Side-chain swaps in a nanobody modelled against PrtN

The target was the pyocin activator protein PrtN from Comamonadaceae, with this sequence: MSILTQMVLIEKHGLRVDLEGLAKILDTTPPNLRRRISEQTLQIPTYVDGGKRWADIRDVAEYLDARRAEARQMHAHGARGLEVV

The binder was a nanobody, which started out as: QVQLVESGGGSVQAGGSLRLSCAASGSNYQFNISGWYRQAPGKQRELVAAIDEDGDSDYADFVKGRFTISRDNAKNTVYLQMNSLKPEDTAVYYCKAMRLLYSGSPRVYDYWGQGTQVTVSS

This is the structural model for those sequences.
């Protein structure tokens, strides 16, 4: 996990984000996130605290780092269409 | 009353080295993350390097292999060793320290130094 990524996200969002904040980061909507959570297809852990659903910023940073690494691997090898999970 | 004081800036010719220091006072604890930013005139401030409480470090691509961040917990001081300096490294360098409190409602406390000028002539 990149310390720089973590630092940038903490500066913008604090130590956790609610579903609205997470939706902005992932360029989607809160209803879509709720659906993916219900279907167990969201790859970012979430939890409930104080009547709100949250994602820990460290888990968000880890997800973004993984997506960057995947994209860089596919670019370096010429978009082979390999599934990376 | 936490105060961060940078030192070690100055003028140097290209290819030279400088060591920046960031001493913290008024704190009885380690910061969770400390880092260095820089800002050149007319440009946005950019993150250069960071070090966490476990001693793991991370660097922006534009300084990788040339700069080293480190810390001395006994002195509550963070360092940036800058080698192979280029004119493009000319900027005001700022240190930042962060305390991350995860219990209860999570909180971030961050502290900034006043900045120290680094000038690299060709």
């Amino acid at each position: 996990m990149s310390i720089l990524t973590q630092m940038v996200l903490i500066e913008k969002h604090g130590l956790r984000v609610d579903l609205e904040g997470l939706a902005k980061i992932l360029d989607t909507t809160p209803p879509n996130l709720r659906r993916r959570i219900s279907e167990q297809t969201l790859q970012i852990p979430t939890y409930v605290d104080g009547g709100k659903r949250w994602a820990d910023i460290r888990d968000v940073a880890e997800y973004l780092d993984a997506r960057r690494a995947e994209a860089r691997q596919m670019h370096a090898h010429g978009a082979r269409g390999l599934e990376v999970v | 009353q936490v105060q961060l004081v940078e030192s070690g800036g100055g003028s140097v010719q290209a290819g030279g080295s400088l060591r920046l220091s960031c001493a913290a006072s008024g704190s009885n604890y380690q910061f969770n993350i400390s880092g260095w930013y820089r800002q050149a005139p007319g440009k946005q401030r950019e993150l250069v390097a960071a070090i966490d409480e476990d001693g793991d470090s991370d660097y922006a691509d534009f300084v990788k292999g040339r700069f080293t961040i480190s810390r001395d917990n006994a002195k509550n001081t963070v360092y940036l060793q800058m080698n192979s300096l280029k004119p493009e490294d000319t900027a005001v360098y700022y240190c930042k320290a962060m305390r991350l409190l995860y219990s209860g409602s999570p909180r971030v406390y961050d502290y900034w130094g006043q900045g120290t000028q680094v000038t690299v002539s060709s």

The site on PrtN took in Ser2, a largely hydrophobic helical stretch including Ile3, Leu4, Met7, Ile10 and Glu11, and residues beyond it such as Leu15, Arg16 and Arg58. The nanobody's CDR2 loop lay by the target's N-terminus, its CDR1 and framework met Met7, and its CDR3 reached across Ile10 and Leu15. Numbering runs sequentially along each chain and follows no antibody scheme.

Every structure and binding effect described here was computed, and none was measured. Each mutant was made from, and compared with, the best design so far, called the baseline.

We begin in CDR3, with tyrosine in place of Pro106. Computed binding went up. Proline had rested against the target's Leu15 and Arg16, and tyrosine kept those partners, probably offering them more surface with its broad ring. Elsewhere, the binder's Ala50 came to touch the target's Ile3, and its Asp61 formed a salt bridge with the target's Arg68. This mutant became the baseline.

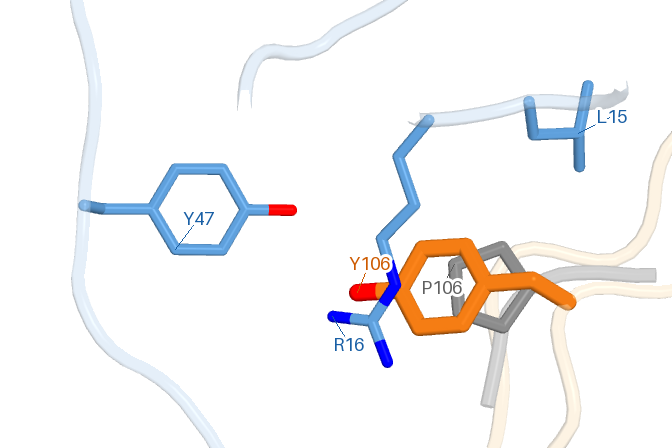
Tyrosine (orange) in place of Pro106 (gray), with the target's Leu15, Arg16 and Tyr47 in blue. Here and below, any dashes link polar atoms that lie close in one sampled model; the text follows the consensus of the predictions, so the two can differ.

With leucine in place of Ile33, in CDR1, computed binding stayed about level. Isoleucine had touched the target's Gln6 and Met7, whereas leucine reached only Gln6, and the binder's Ala50 slipped off Ile3. Those contacts apparently mattered little, and the baseline stood.

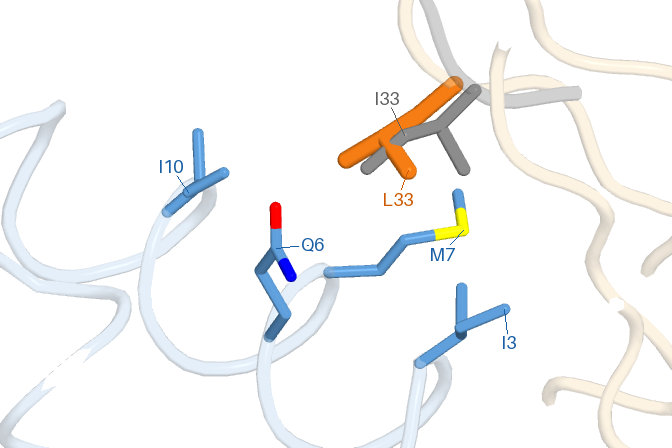
Leucine in place of Ile33, near the target's Ile3, Gln6, Met7 and Ile10.

Tyrosine in place of the binder's Asp56, in CDR2, gave a mutant about equal by the score. Aspartate had only grazed the target's Ile3, and the larger ring did no more, while Ala50 again lost touch with Ile3. The swap was set aside.

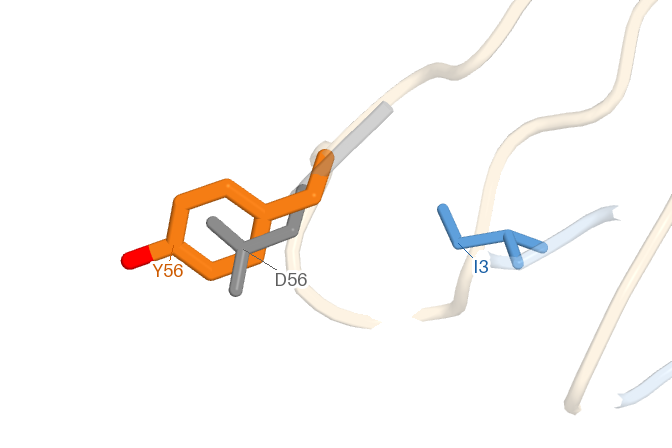
Tyrosine in place of Asp56, beside the target's Ile3.

Valine in place of the same Asp56 also left computed binding much as it was. This side chain did settle against the target's Ile3, a natural hydrophobic pairing, but the position seemed too peripheral for that to count. Aspartate stayed.

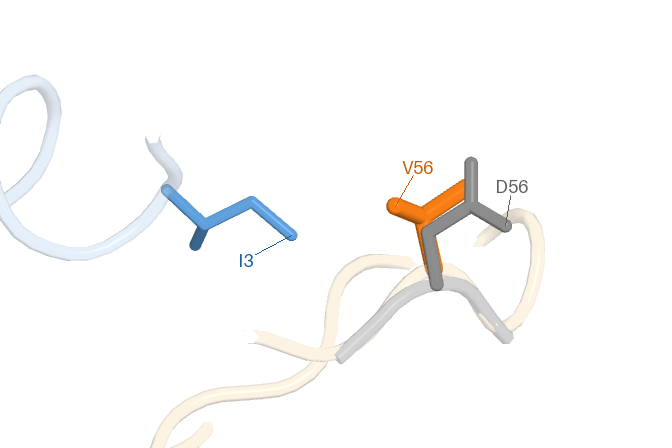
Valine in place of Asp56, shown with the target's Ile3.

Next came valine in place of Ala50, also in CDR2, and computed binding went down. Alanine had touched only the target's Ile3, while valine met Leu4 and Met7 as well. However, the binder's Asp58 lost its packing against Ile3 and its hydrogen bonds to the backbone of Ile3 and Leu4. The added bulk may have pushed the helix out of its seat, and the swap was dropped.

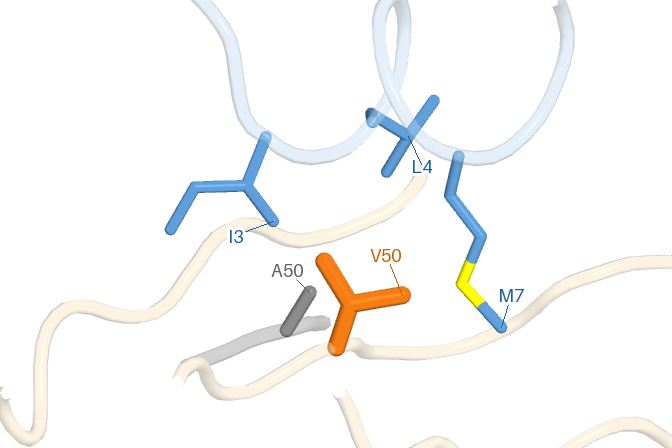
Valine in place of Ala50, facing the target's Ile3, Leu4 and Met7.

Glycine in place of the binder's Asp58 made no real difference by the score. Aspartate had lain against the target's Ser2, Ile3 and Leu4, hydrogen-bonding to Ser2 and to the backbone of the other two. Glycine merely brushed the N-terminus, while the binder's Lys96 picked up contact with Met7. Burying a charge has a cost, which may have offset what those bonds were worth. The baseline was unchanged.

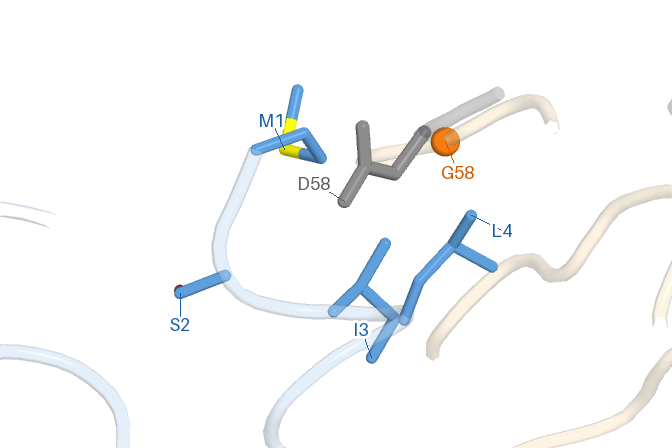
Glycine in place of Asp58, by the target's Met1, Ser2, Ile3 and Leu4.

With methionine in place of Ser34, in CDR1, computed binding rose. Neither residue had lasting contact with the target, so the effect was presumably indirect, perhaps through packing within the nanobody. The binder's Ala50 shifted from the target's Ile3 to Met7, and its Asp58 gained contact with Met1 while losing the hydrogen bond to Ser2. Met34 joined Tyr106 in the baseline.

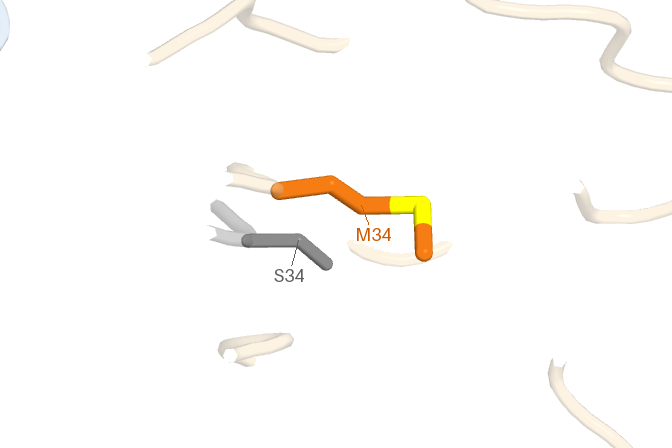
Methionine in place of Ser34, with no target residue near enough to be drawn.

Three swaps then came together: asparagine in place of Asp52, phenylalanine in place of Tyr59, and serine in place of Asp110. The mutant was superior by the score. In CDR2, position 52 still lay against the target's Ile3 and position 59 still skimmed Leu4, while position 110, in CDR3, stayed clear of the target. A neutral amide might suit a hydrophobic neighbour better than a charge, but the contacts did not explain the gain, and no single swap could be credited. All three entered the baseline.

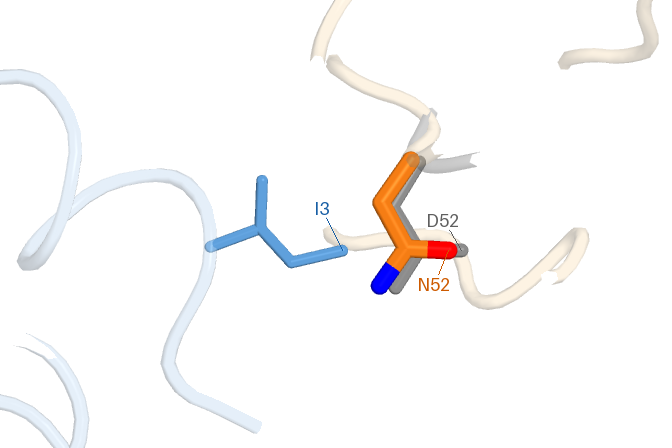
Asparagine in place of Asp52, next to the target's Ile3.

Asparagine in place of the binder's Asp58 lowered computed binding. The swap removed a like-charge pairing with the target's Asp65 and kept the hydrogen bond to the Ile3 backbone, but lost the one to Leu4. A carboxylate suits the exposed backbone NH groups at the start of a helix, and an amide may have filled the same space while satisfying them less well. Since glycine had been tolerated earlier, the lost bond alone was an incomplete explanation. Aspartate was retained.

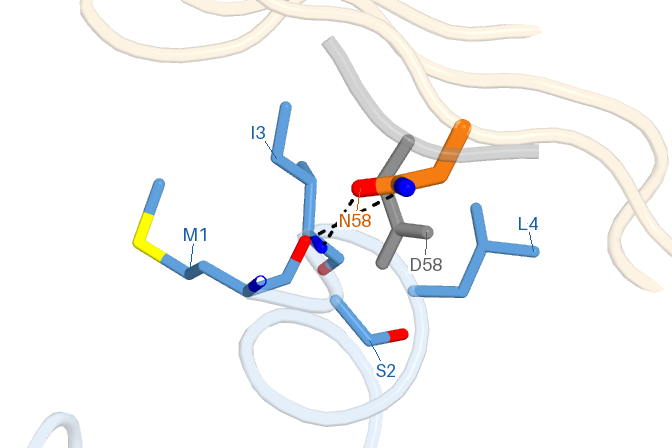
Asparagine in place of Asp58, alongside the target's Met1, Ser2, Ile3 and Leu4.

Valine in place of Ala50 was tried again on this newer baseline, and computed binding fell sharply. Valine spread from the target's Met7 onto Ile3 and Leu4, and hydrogen bonds appeared from the binder's Tyr37 to Glu11 and from its Asp58 to Ser2. But the binder's Ile33 and Asp58 stopped packing against Ile3, and its Asp61 lost the salt bridge to Arg68. In both backgrounds, then, valine gained contacts as its neighbours lost them, which suggested a tight space. Alanine stayed.

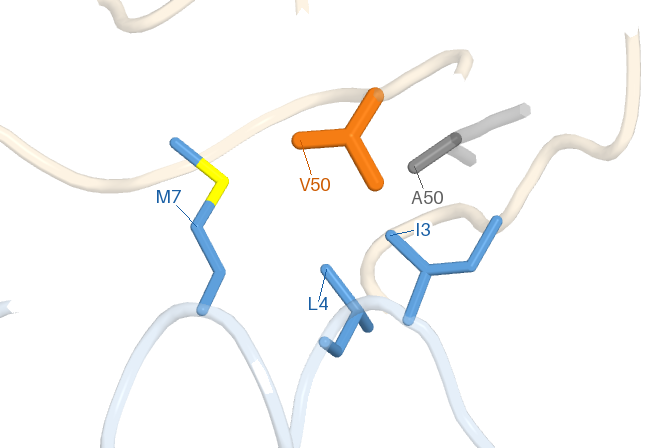
Valine in place of Ala50 in the newer baseline, with the target's Ile3, Leu4 and Met7.

Another mutant combined phenylalanine in place of Ser57, arginine in place of Lys96, and glycine in place of Tyr106. It was inferior by the score. Phenylalanine, like serine, hardly reached the target's Met1 and Ile3, and arginine preserved the salt bridge to Glu11. Glycine gave up the ring's packing on Leu15 and Arg16, and the binder's Asp58 lost its backbone hydrogen bonds. The missing ring was a plausible cause, though it was not isolated, and none of these swaps was kept.

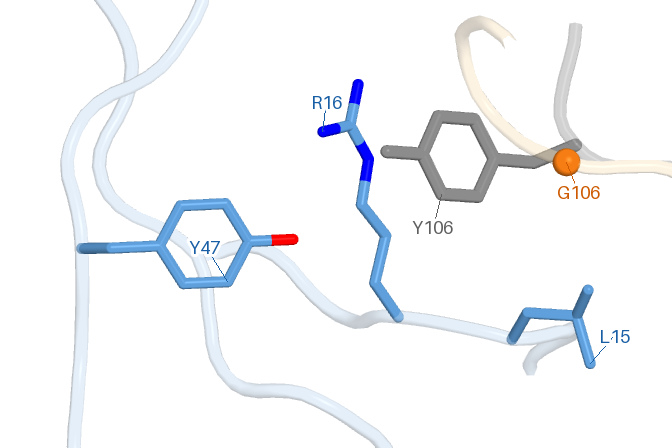
Glycine in place of Tyr106, near the target's Leu15, Arg16 and Tyr47.

With tyrosine in place of Ser57, tyrosine in place of Phe59, and arginine in place of Leu100, computed binding went down. Positions 57 and 59 remained at the fringe. In CDR3, leucine had covered the target's Ile10 and Leu15, but arginine held only Leu15. At the target's Ile3, the binder's Ile33 and Asn52 lost contact and its Asp58 lost a hydrogen bond, although its Asp56 moved in. A charge on the hydrophobic patch may have contributed, but the three effects could not be separated. The baseline held.

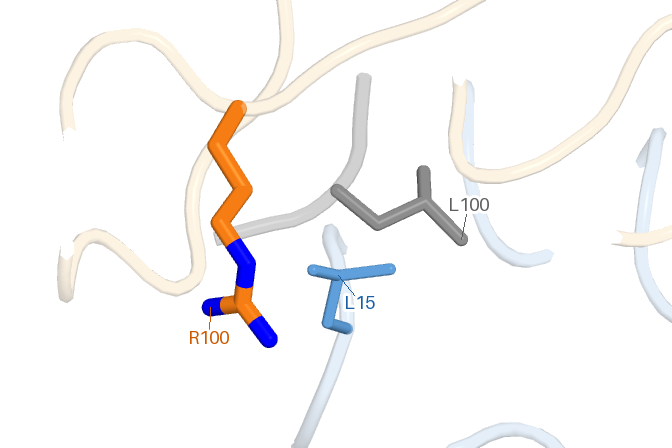
Arginine in place of Leu100 beside the target's Leu15, with the old binder laid onto the new pose.

Tryptophan in place of Asn52 proved far inferior by the score. Both side chains touched the target's Ile3, but with tryptophan the binder's Ile33 lost that residue and its Asp58 lost the hydrogen bond to Leu4. New contacts, from the binder's Tyr37 to Glu11 and its Asp56 to Ile3, did not compensate. The large ring probably crowded the helix, and it was discarded.

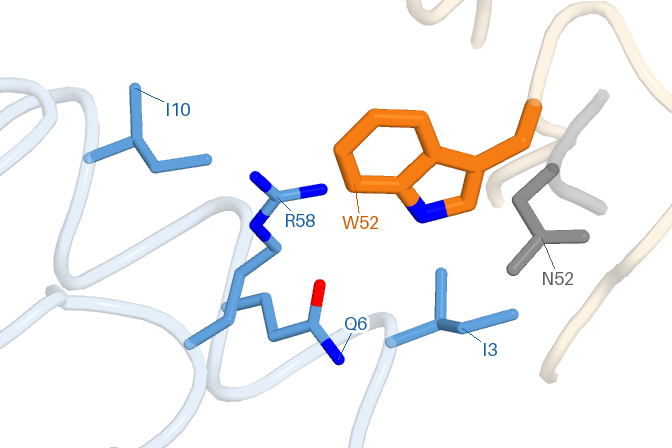
Tryptophan in place of Asn52, with the target's Ile3, Gln6, Ile10 and Arg58.

When isoleucine stood in place of Tyr106, computed binding dropped. It met the same target residues, Leu15 and Arg16, so the contacts alone did not account for the loss. Proline had trailed tyrosine too, which suggested that a flat aromatic face suited this leucine and arginine better than an aliphatic group. Tyrosine remained.

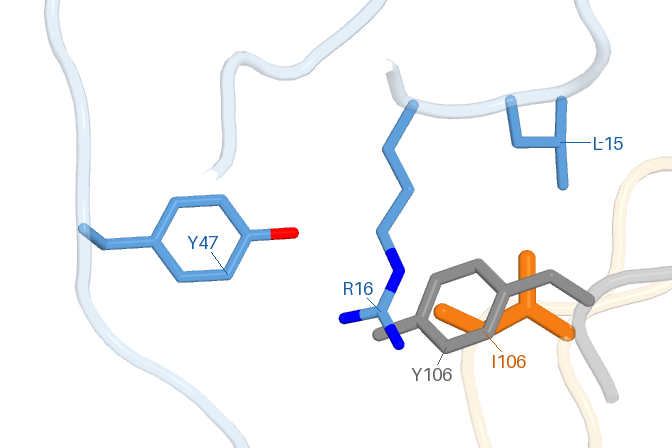
Isoleucine in place of Tyr106, against the target's Leu15, Arg16 and Tyr47.

Glutamate in place of the binder's Asp58 was on a par by the score. The longer acid kept the hydrogen bonds to the target's backbone at Ile3 and Leu4, added one at Ser2, and still sat near the target's Asp65. Either carboxylate apparently could cap the helix, and the baseline kept aspartate.

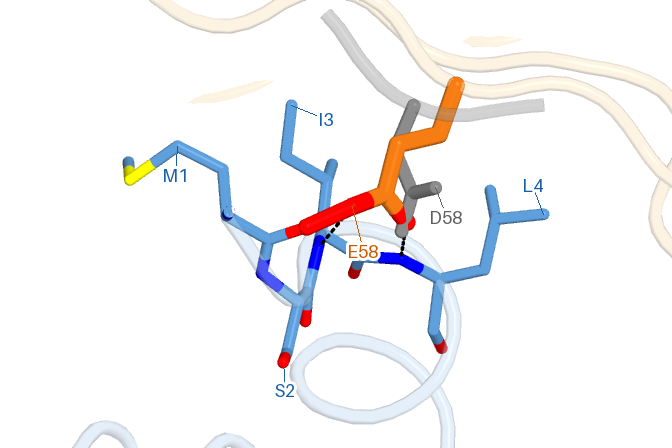
Glutamate in place of Asp58, at the target's Met1, Ser2, Ile3 and Leu4.

Methionine in place of Leu100 left computed binding essentially unchanged. Like leucine, it covered the target's Ile10 and Leu15, as a flexible hydrophobic chain of similar size might. The binder's Tyr102 lost a hydrogen bond to the target's Arg58 at no evident net cost. Leucine was kept.

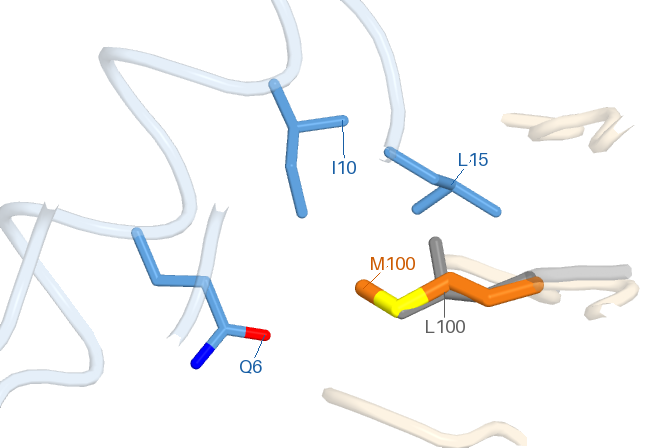
Methionine in place of Leu100, among the target's Gln6, Ile10 and Leu15.

Tryptophan in place of Asp58, tyrosine in place of Phe59, and histidine in place of Lys96 together sent computed binding steeply down. Tryptophan lay against the target's Ile3 and Leu4 without bonding to their backbone, tyrosine drifted off Leu4, and histidine lost the salt bridge to Glu11. The binder's Ile33, Tyr37 and Leu47 also lost contacts along the helix. The whole grip seemed to loosen, though no one swap could be blamed, and the mutant was dropped.

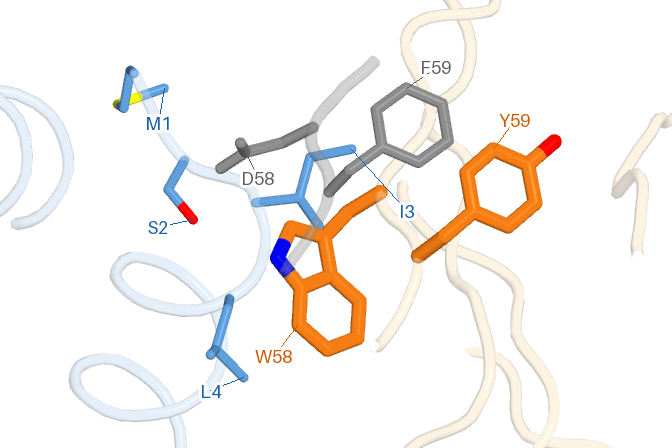
Tryptophan in place of Asp58 and tyrosine in place of Phe59, by the target's Met1, Ser2, Ile3 and Leu4.

A mutant with threonine in place of Asn28, leucine in place of Ile33, and proline in place of Ser57 was roughly even by the score. Position 28, in CDR1, stayed away from the target. Leucine kept the target's Met7 but let go of Ile3, and proline only brushed Met1. This agreed with the earlier tolerance for leucine at 33, and the baseline did not move.

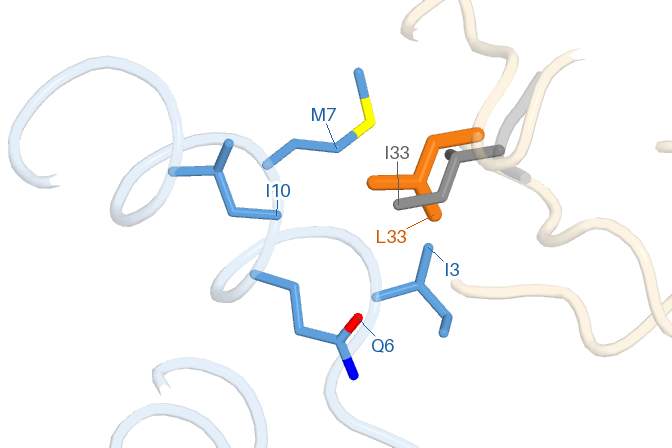
Leucine in place of Ile33 in the newer baseline, near the target's Ile3, Gln6, Met7 and Ile10.

With proline in place of Leu100, computed binding went down a long way. Proline kept the target's Leu15 but lost Ile10. The binder's Tyr102 and Asp58 lost hydrogen bonds to the target's Arg58 and Leu4 respectively, and its Ile33 left Ile3, although its Asp56 and Lys96 gained contacts. The short, rigid ring probably both uncovered Ile10 and distorted CDR3. The swap was not kept.

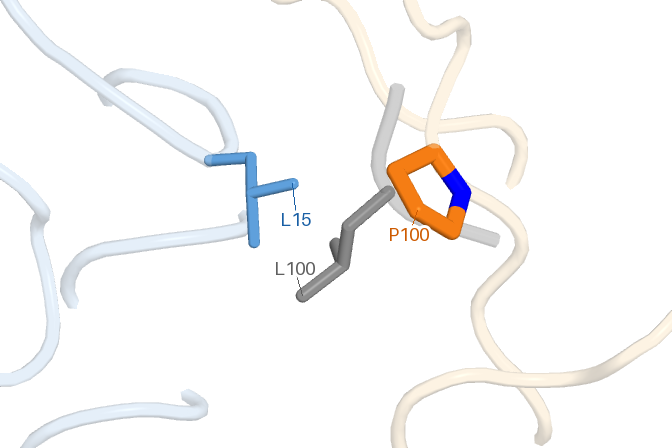
Proline in place of Leu100 beside the target's Leu15, with the old binder laid onto the new pose.

The best design overall was therefore the baseline carrying Met34, Asn52, Phe59, Tyr106 and Ser110. It was far superior to the start by the score, and its interface was predicted with confidence.

Its sequence was: QVQLVESGGGSVQAGGSLRLSCAASGSNYQFNIMGWYRQAPGKQRELVAAINEDGDSDFADFVKGRFTISRDNAKNTVYLQMNSLKPEDTAVYYCKAMRLLYSGSYRVYSYWGQGTQVTVSS

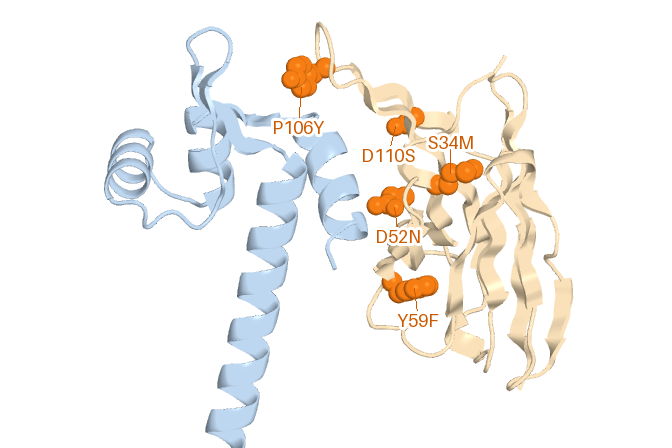
The whole final complex, with the target pale blue, the binder pale orange, and side chains that differ from the start as orange spheres.

So what did this target want from a binder? The predictions favored close hydrophobic cover of the PrtN helix, with the binder's Ile33, Tyr37, Leu47, Ala50 and Met98 gathered around the target's Ile3, Leu4, Met7 and Ile10. In CDR3, they favored leucine or methionine at 100 to span Ile10 and Leu15, and tyrosine at 106 against Leu15 and Arg16, with the binder's Tyr102 and Val108 completing that patch. Away from the interface, methionine at 34 was preferred to serine, while Asn52, Phe59 and Ser110 were supported only as a set.

Among polar contacts, the best model kept salt bridges from the binder's Lys96 to Glu11 and its Asp61 to Arg68, though neither position was tested alone. At binder position 58, either acid was favored over asparagine for meeting the start of the helix, although glycine was tolerated. Positions 56 and 57 showed little to gain. What the predictions advised avoiding was extra bulk at 50 or 52, proline at 100, and giving up the aromatic ring at 106.